The target was a 3-oxoacyl-ACP reductase from Verrucomicrobiota.

Target sequence: MRFENQVAIVTGAGRGIGHAIAVRLAREGARVACVSRTEKNAEKTADEINAARAGAAKAYVVDVSNHTDVQRIGEQILSDFGRVNILVNNAGVTRAKLRMRLSPGEWGGGG

Starting nanobody, numbered sequentially rather than by an antibody scheme: QVQLVESGGGLVQPGRSLRLSCAASGYTELSFYMAWYRQAPGKQRELVASIFLLEYIYYADSVKGRFTISRDNGKNTVYLQMNSLKPEDTAVYYCNVGAKQYWGQGTQVTVSS

Folding the sequences together gives this model.
Amino acid sequence: MRFENQVAIVTGAGRGIGHAIAVRLAREGARVACVSRTEKNAEKTADEINAARAGAAKAYVVDVSNHTDVQRIGEQILSDFGRVNILVNNAGVTRAKLRMRLSPGEWGGGG
Amino acid sequence: QVQLVESGGGLVQPGRSLRLSCAASGYTELSFYMAWYRQAPGKQRELVASIFLLEYIYYADSVKGRFTISRDNGKNTVYLQMNSLKPEDTAVYYCNVGAKQYWGQGTQVTVSS
């Protein structure tokens, strides 16, 4: 699989482009941390992924205005997944020194 | 063998500026949490500023409007621009990467007449 043994954080994973990217990364072998601020939409996305690949995703709710919560959730993600290779947020995809085959144009809808 | 090296500290007069840098070597993972902490003599280490998920920035109330945290996405480097420095900003400044996973050795900032 293209992303086997890779870990991605996806914000906004409960709707739109974030949801589509989270599902696609998981289909191609990644484990996915579905992060949302105070909404339950990330849980729906994680459940969808896990129905296809048990244990491939986990949802996290974080209040990004609360720095203690941010630190706690950051530590929890590292504890659950060990590391992070890919970050998908509203601005786009950021990778460590790992190759990403998807181009920015593949993320854009109606652009 | 991750090493974080802070630089840019020094002795400056009140009202002046300094820019701290923290360069990571041996770090090949994506850091989704980068932060600056400081510790004044006899006090506990306190969070000054952080970047979470490359987009959520926090500042302690004591530095808001004066300090700016940033990072270089092409390098594992985080910066702290410190403007309008006050004697109360005197401390050793530490960078932190990976939600408390890795720490630098610290750089001294002294703000004095």

All structures and binding outcomes here were predicted, not measured.

The first trial, p.Phe32Tyr, was predicted to be unfavorable for binding. In the binder's CDR1, Phe32 had packed against target Ile9, Gly74, Ile77, Leu78 and Val84. Tyrosine hydrogen-bonded to the backbone of Gly74 and Leu78 but lost the packing on Ile77 and Leu78, suggesting that a hydroxyl was a poor trade in this nonpolar patch. The starting design remained the template, the best design so far.

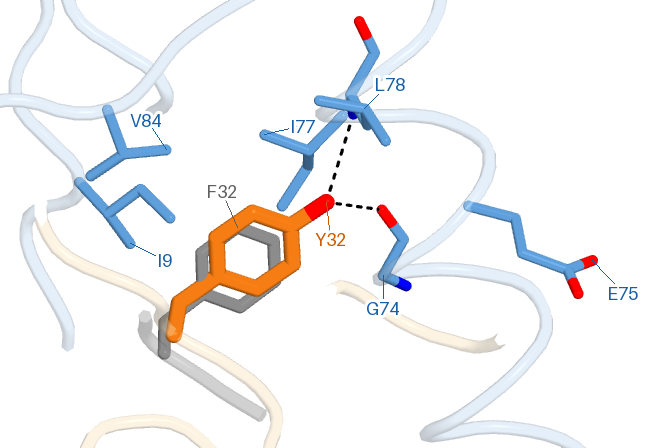
Mutation p.Phe32Tyr near target Ile9, Gly74, Ile77 and Leu78, with the old side chain gray, the new one orange and target residues blue. Each close-up shows one of several predicted models, with close polar atoms joined by dashes; the discussion ignores those that don't recur across predictions.

With p.Leu30Phe + p.Phe32Met applied, binding was presumably enhanced, and this variant became the template. The binder shifted, and its residue 30 exchanged a backbone hydrogen bond with target Val84 for backbone bonds with Lys97 and Arg99, while packing on Leu98. Met32 retained target Ile9, Leu78 and Val84, added Leu98, Arg99 and Met100, and also bonded backbone to backbone with Arg99. Pairing CDR1 with this target loop probably helped, although neither mutation could be credited alone.

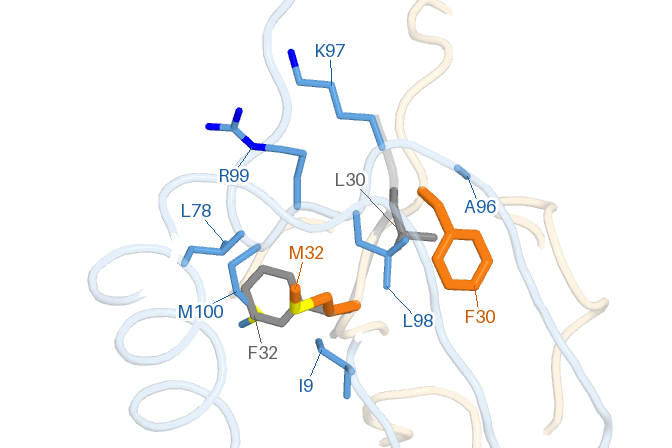
Mutations p.Leu30Phe + p.Phe32Met near target Ile9, Leu78 and Lys97 to Met100, with the old binder laid onto the new pose.

Model output for p.Ile57Thr indicated greatly impaired binding. Ile57, in CDR2, had only grazed target Val64, and threonine made no lasting contact. Yet the binder moved, and Phe30 and Met32 lost their backbone bonds to target Arg99. The residue's own contacts did not explain so large an effect.

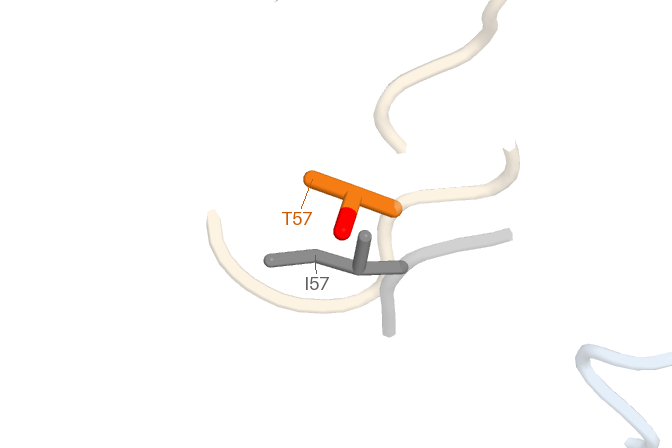
Mutation p.Ile57Thr, with no target residue near enough to draw.

The pair p.Ser31Leu + p.Met32Phe likely made the binder much looser than the template. Leu31 lost the serine's light touch on target Arg99 and Leu102. Phe32 still reached target Ile9, Val84 and Leu98, but not Leu78 or Met100, and the backbone bond to Arg99 disappeared. A rigid ring may have fitted less well than flexible methionine, though Leu31 could equally have been responsible.

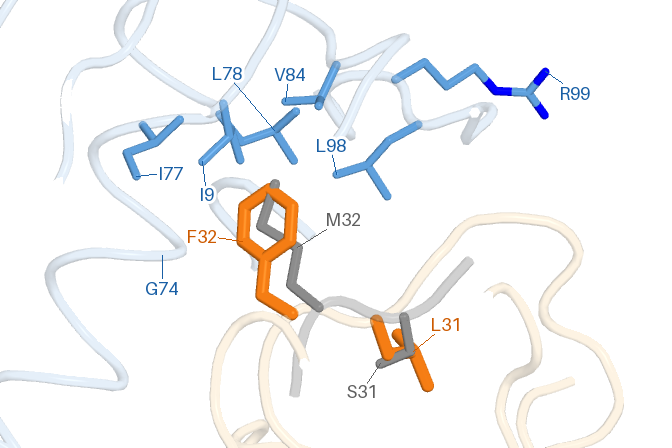
Mutations p.Ser31Leu + p.Met32Phe near target Ile9, Val84, Leu98 and Arg99.

Against this target, p.Leu54Val was computed to be strongly unfavorable. In CDR2, valine kept the leucine's packing on target Leu87 and added Asn89, but the binder shifted and CDR1 lost its backbone bonds to Arg99. A shorter side chain, branched at the beta carbon, may have seated CDR2 differently against the target strand.

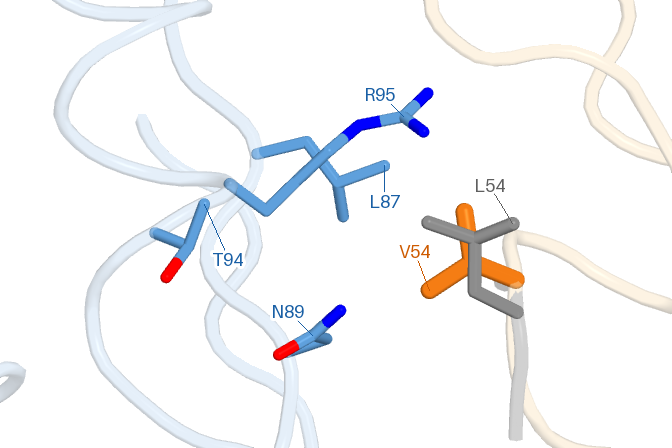
Mutation p.Leu54Val near target Leu87 and Asn89.

With p.Leu53Phe + p.Tyr56Gly applied, binding was presumably much reduced, and no reliable complex was obtained. In the template, Leu53 had packed on target Ile9, Thr11 and Leu87 and hydrogen-bonded through its backbone to Asn89, while Tyr56 covered Thr11, Val35, Val62 and Val64. Crowding at the first position, lost packing at the second, or both could have dislodged CDR2.

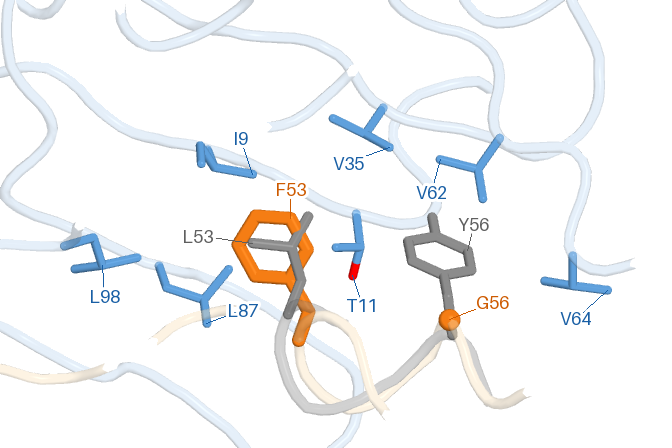
Mutations p.Leu53Phe + p.Tyr56Gly, laid onto the template's pose, near target Ile9, Thr11, Val35, Val62 and Leu87.

For p.Ile57Val, the model returned severely impaired binding and could not place the binder with confidence. Removing a single carbon from a residue that scarcely met target Val64 was hard to interpret through contacts. Together with the threonine result, it suggested that isoleucine supported the shape of CDR2 itself.

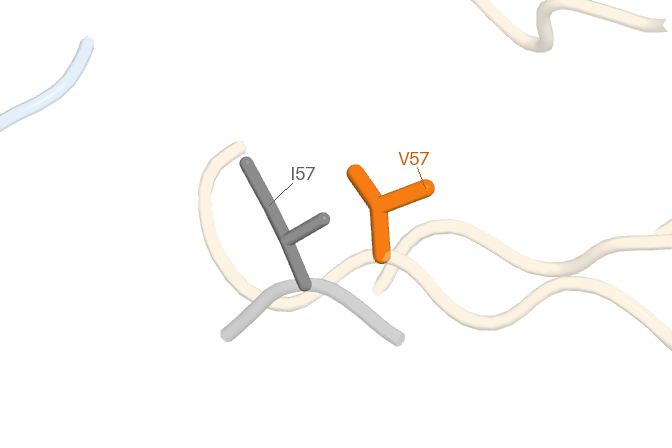
Mutation p.Ile57Val, with no target residue within drawing distance.

Introducing p.Gly26Arg + p.Ser31Lys likely produced a far looser binder. In CDR1, Gly26 had brushed target Gly105, and Ser31 had brushed Arg99 and Leu102; neither replacement held a contact. The binder moved, and Phe30 lost its backbone bond to target Lys97. Added bulk and positive charge may have been unwelcome beside this basic loop.

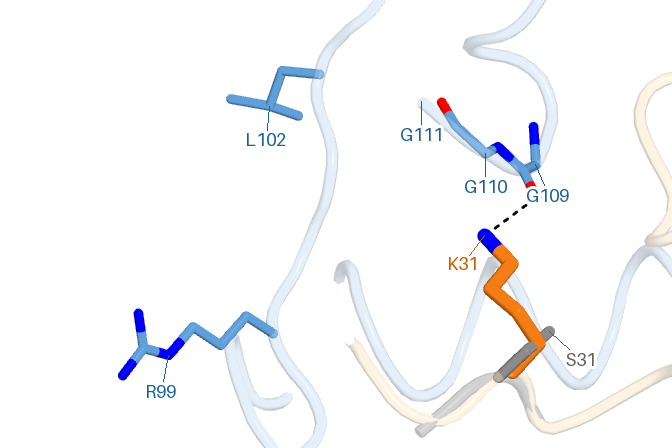
Mutation p.Ser31Lys near target Arg99 and Leu102.

The predicted effect of p.Phe30Gly was highly unfavorable. Phe30 had packed on target Leu98 and paired with the backbone of Lys97 and Arg99, whereas glycine, in a shifted complex, merely skimmed Leu78. Since glycine can form the same backbone bonds, the side chain had probably helped hold the main chain in register.

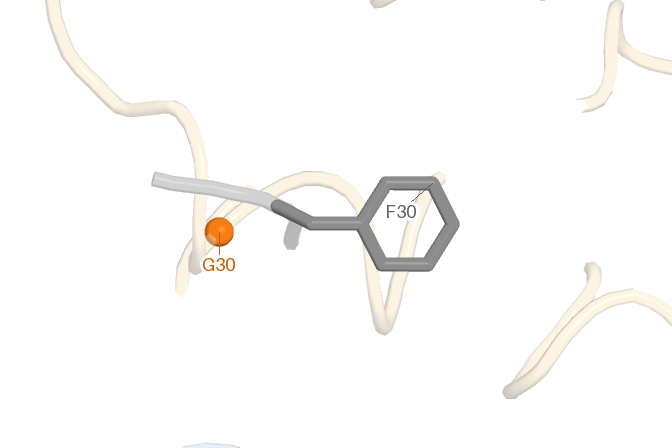
Mutation p.Phe30Gly, with the old binder laid onto the new pose and no target residue close enough to show.

Once p.Phe30Ile + p.Met32Glu was applied, binding was presumably sharply reduced, with no dependable binding geometry. Both original residues had packed on target Leu98 and bonded to the backbone of its loop. Glutamate would have brought a charge among target Ile9, Leu78 and Val84, a plausible penalty, but the contribution of Ile30 could not be separated.

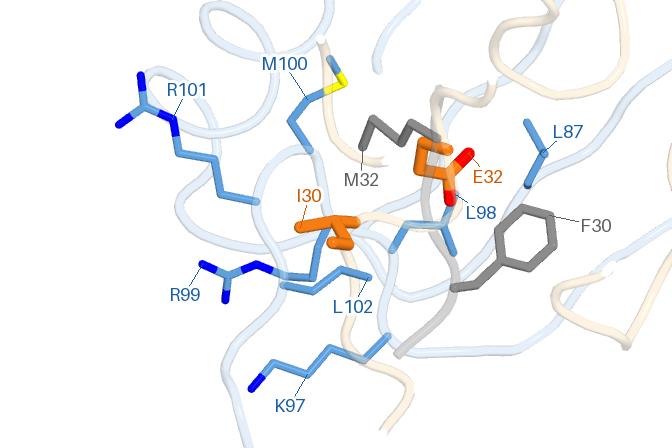
Mutations p.Phe30Ile + p.Met32Glu, laid onto the template's pose, near target Leu87 and Lys97 to Leu102.

Modelling of p.Tyr27Asn + p.Gly98Asn gave heavily impaired binding. Asn27 lost the tyrosine's packing on target Leu102. In CDR3, Gly98 had lain lightly against target Met100 and Arg101, whereas Asn98 just reached Leu78. The binder shifted, and Glu29 and Phe30 lost contacts with target Lys97. Either the missing ring or the added CDR3 side chain might have unsettled the loop.

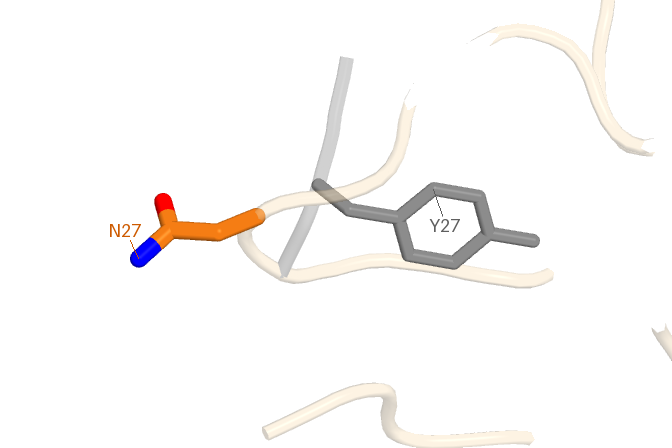
Mutation p.Tyr27Asn, with the old binder laid onto the new pose and no target residue in range.

Relative to the template, p.Glu29Phe + p.Tyr56Phe likely loosened binding considerably. Glu29 had packed on target Lys97 and Arg99 and hydrogen-bonded to the backbone of Ser103; phenylalanine met only Met100. Phe56 kept target Val62 and Val64 but lost Thr11 and Val35, and Phe30 lost its backbone pairing as the binder moved. An acid probably suited the basic loop better, although the missing hydroxyl may also have mattered.

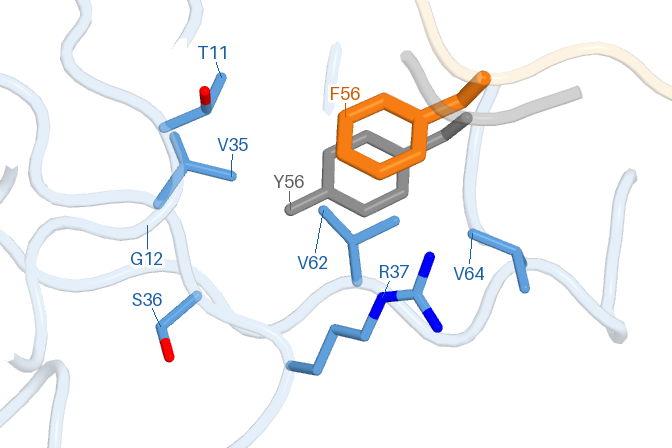
Mutation p.Tyr56Phe near target Thr11, Val35, Val62 and Val64.

The mutation p.Leu54Ile was calculated to be very unfavorable. Isoleucine packed on target Leu87 as leucine had, yet the binder shifted and Phe30 lost its backbone bond to Arg99. Because isoleucine matches leucine in size and valine in beta branching, shape seemed the likelier problem in both replacements.

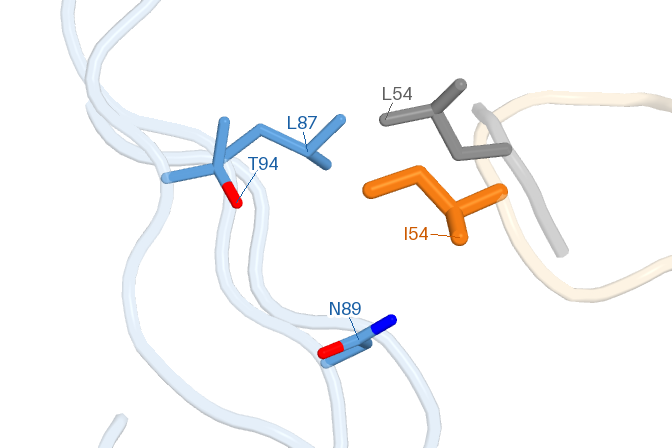
Mutation p.Leu54Ile near target Leu87, Asn89 and Thr94.

With p.Phe30Met applied, binding was presumably enhanced, and the variant was adopted as the template. Methionine preserved the backbone bonds to target Lys97 and Arg99 and the packing on Leu98. Elsewhere, the binder's Met32, Phe52 and Leu53 gained packing on target Gly74, Val62 and Val35, respectively, while Tyr27 and Gln101 stopped packing on Leu102. A flexible nonpolar side chain may have let the surrounding interface settle more closely.

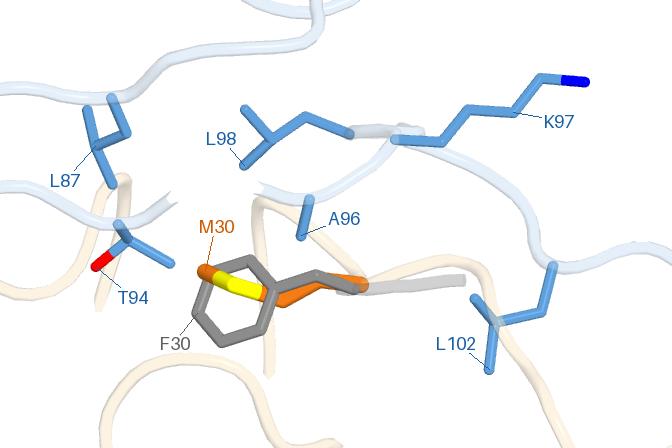
Mutation p.Phe30Met near target Leu87, Lys97 and Leu98.

Model output for p.Thr28Tyr showed essentially unaltered binding, so the template was retained. In CDR1, Thr28 had hardly touched target Lys97. Tyrosine packed on target Gly108, while the binder's Leu53 lost Val35. Extra contact at this apparently peripheral position brought no evident benefit.

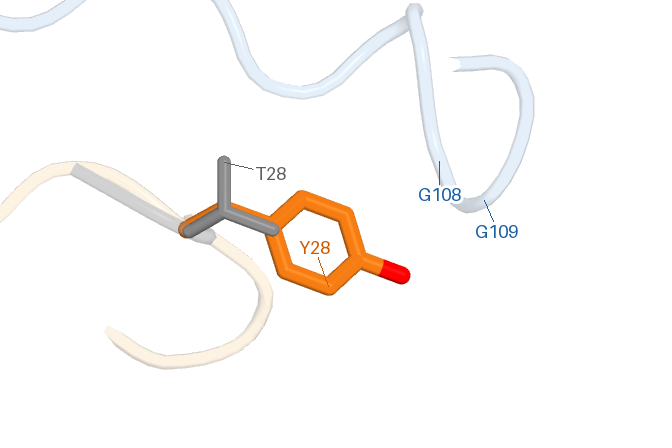
Mutation p.Thr28Tyr near target Gly108 and Gly109.

The substitution p.Met30Asn likely made a much looser binder. Asparagine gave up the contacts with target Lys97, Leu98 and Arg99 and hydrogen-bonded to the backbone of Val84 instead. The binder shifted, and Glu29 lost its salt bridge to target Arg99. Like glycine, this small residue probably lacked the nonpolar surface needed beside target Leu98.

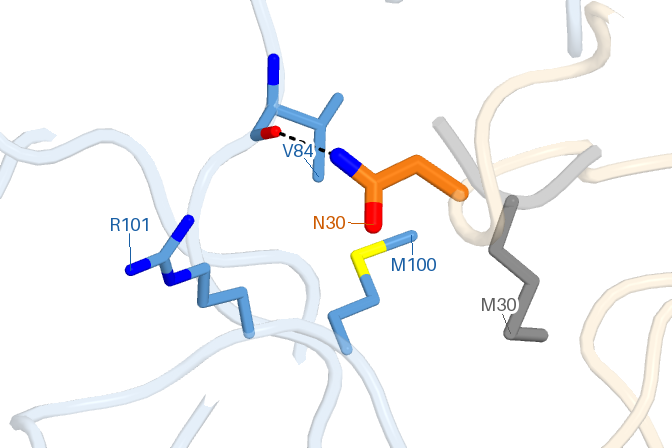
Mutation p.Met30Asn near target Val84, Met100 and Arg101, with the old binder laid onto the new pose.

For p.Tyr27Leu + p.Leu53Ile, the prediction was strongly unfavorable. Leu27 lost the tyrosine's packing on target Pro104. Ile53 kept target Ile9, Thr11 and Leu87 but lost Val35 and the backbone bond to Asn89, and the binder moved. Beta branching may again have disturbed CDR2, although the change at position 27 confounded that reading.

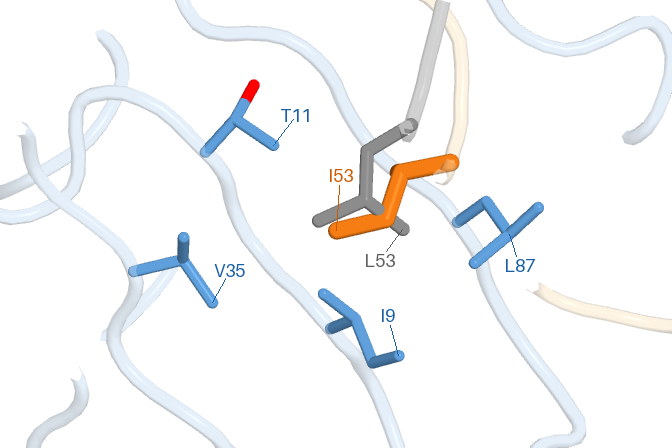
Mutation p.Leu53Ile near target Ile9, Thr11, Val35 and Leu87.

The best design overall differed from the start by p.Leu30Met + p.Phe32Met, and was predicted to bind far better, with a confidently modelled interface.

Final sequence: QVQLVESGGGLVQPGRSLRLSCAASGYTEMSMYMAWYRQAPGKQRELVASIFLLEYIYYADSVKGRFTISRDNGKNTVYLQMNSLKPEDTAVYYCNVGAKQYWGQGTQVTVSS

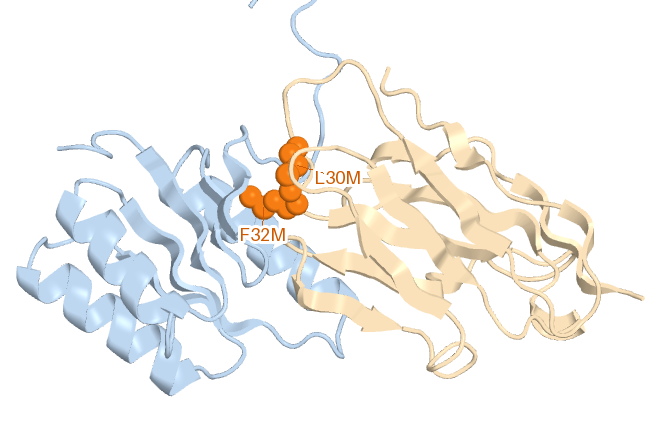
The final complex, with the target pale blue, the binder pale orange and the side chains that differ from the start as orange spheres.

Taken together, the predictions favored a binder whose CDR1 paired backbone to backbone with the target loop at Lys97 and Arg99. Binder position 30 did best with a sizeable, flexible nonpolar side chain against target Leu98. Methionine also appeared to suit position 32, between that loop and target Ile9, Leu78 and Val84, although it was never tested alone. The best design kept an acid at position 29 opposite target Arg99, tyrosine at 27 and a small residue at 31, all on evidence from paired mutations.

In CDR2, the predictions favored retaining Leu53, Leu54 and Tyr56 against the target strands bearing Ile9, Thr11, Val35, Val62 and Leu87, along with Ile57 despite its minimal contact. The binder's Tyr33 and Phe52 packed on the target helix around Val70, but were never varied. The changes to avoid were glycine or asparagine at position 30, tyrosine and probably a charge at 32, beta branching at 54, and a smaller side chain at 57. Most of the heavy predicted losses coincided with CDR1 losing its hold on the target loop, even when the mutation lay in CDR2.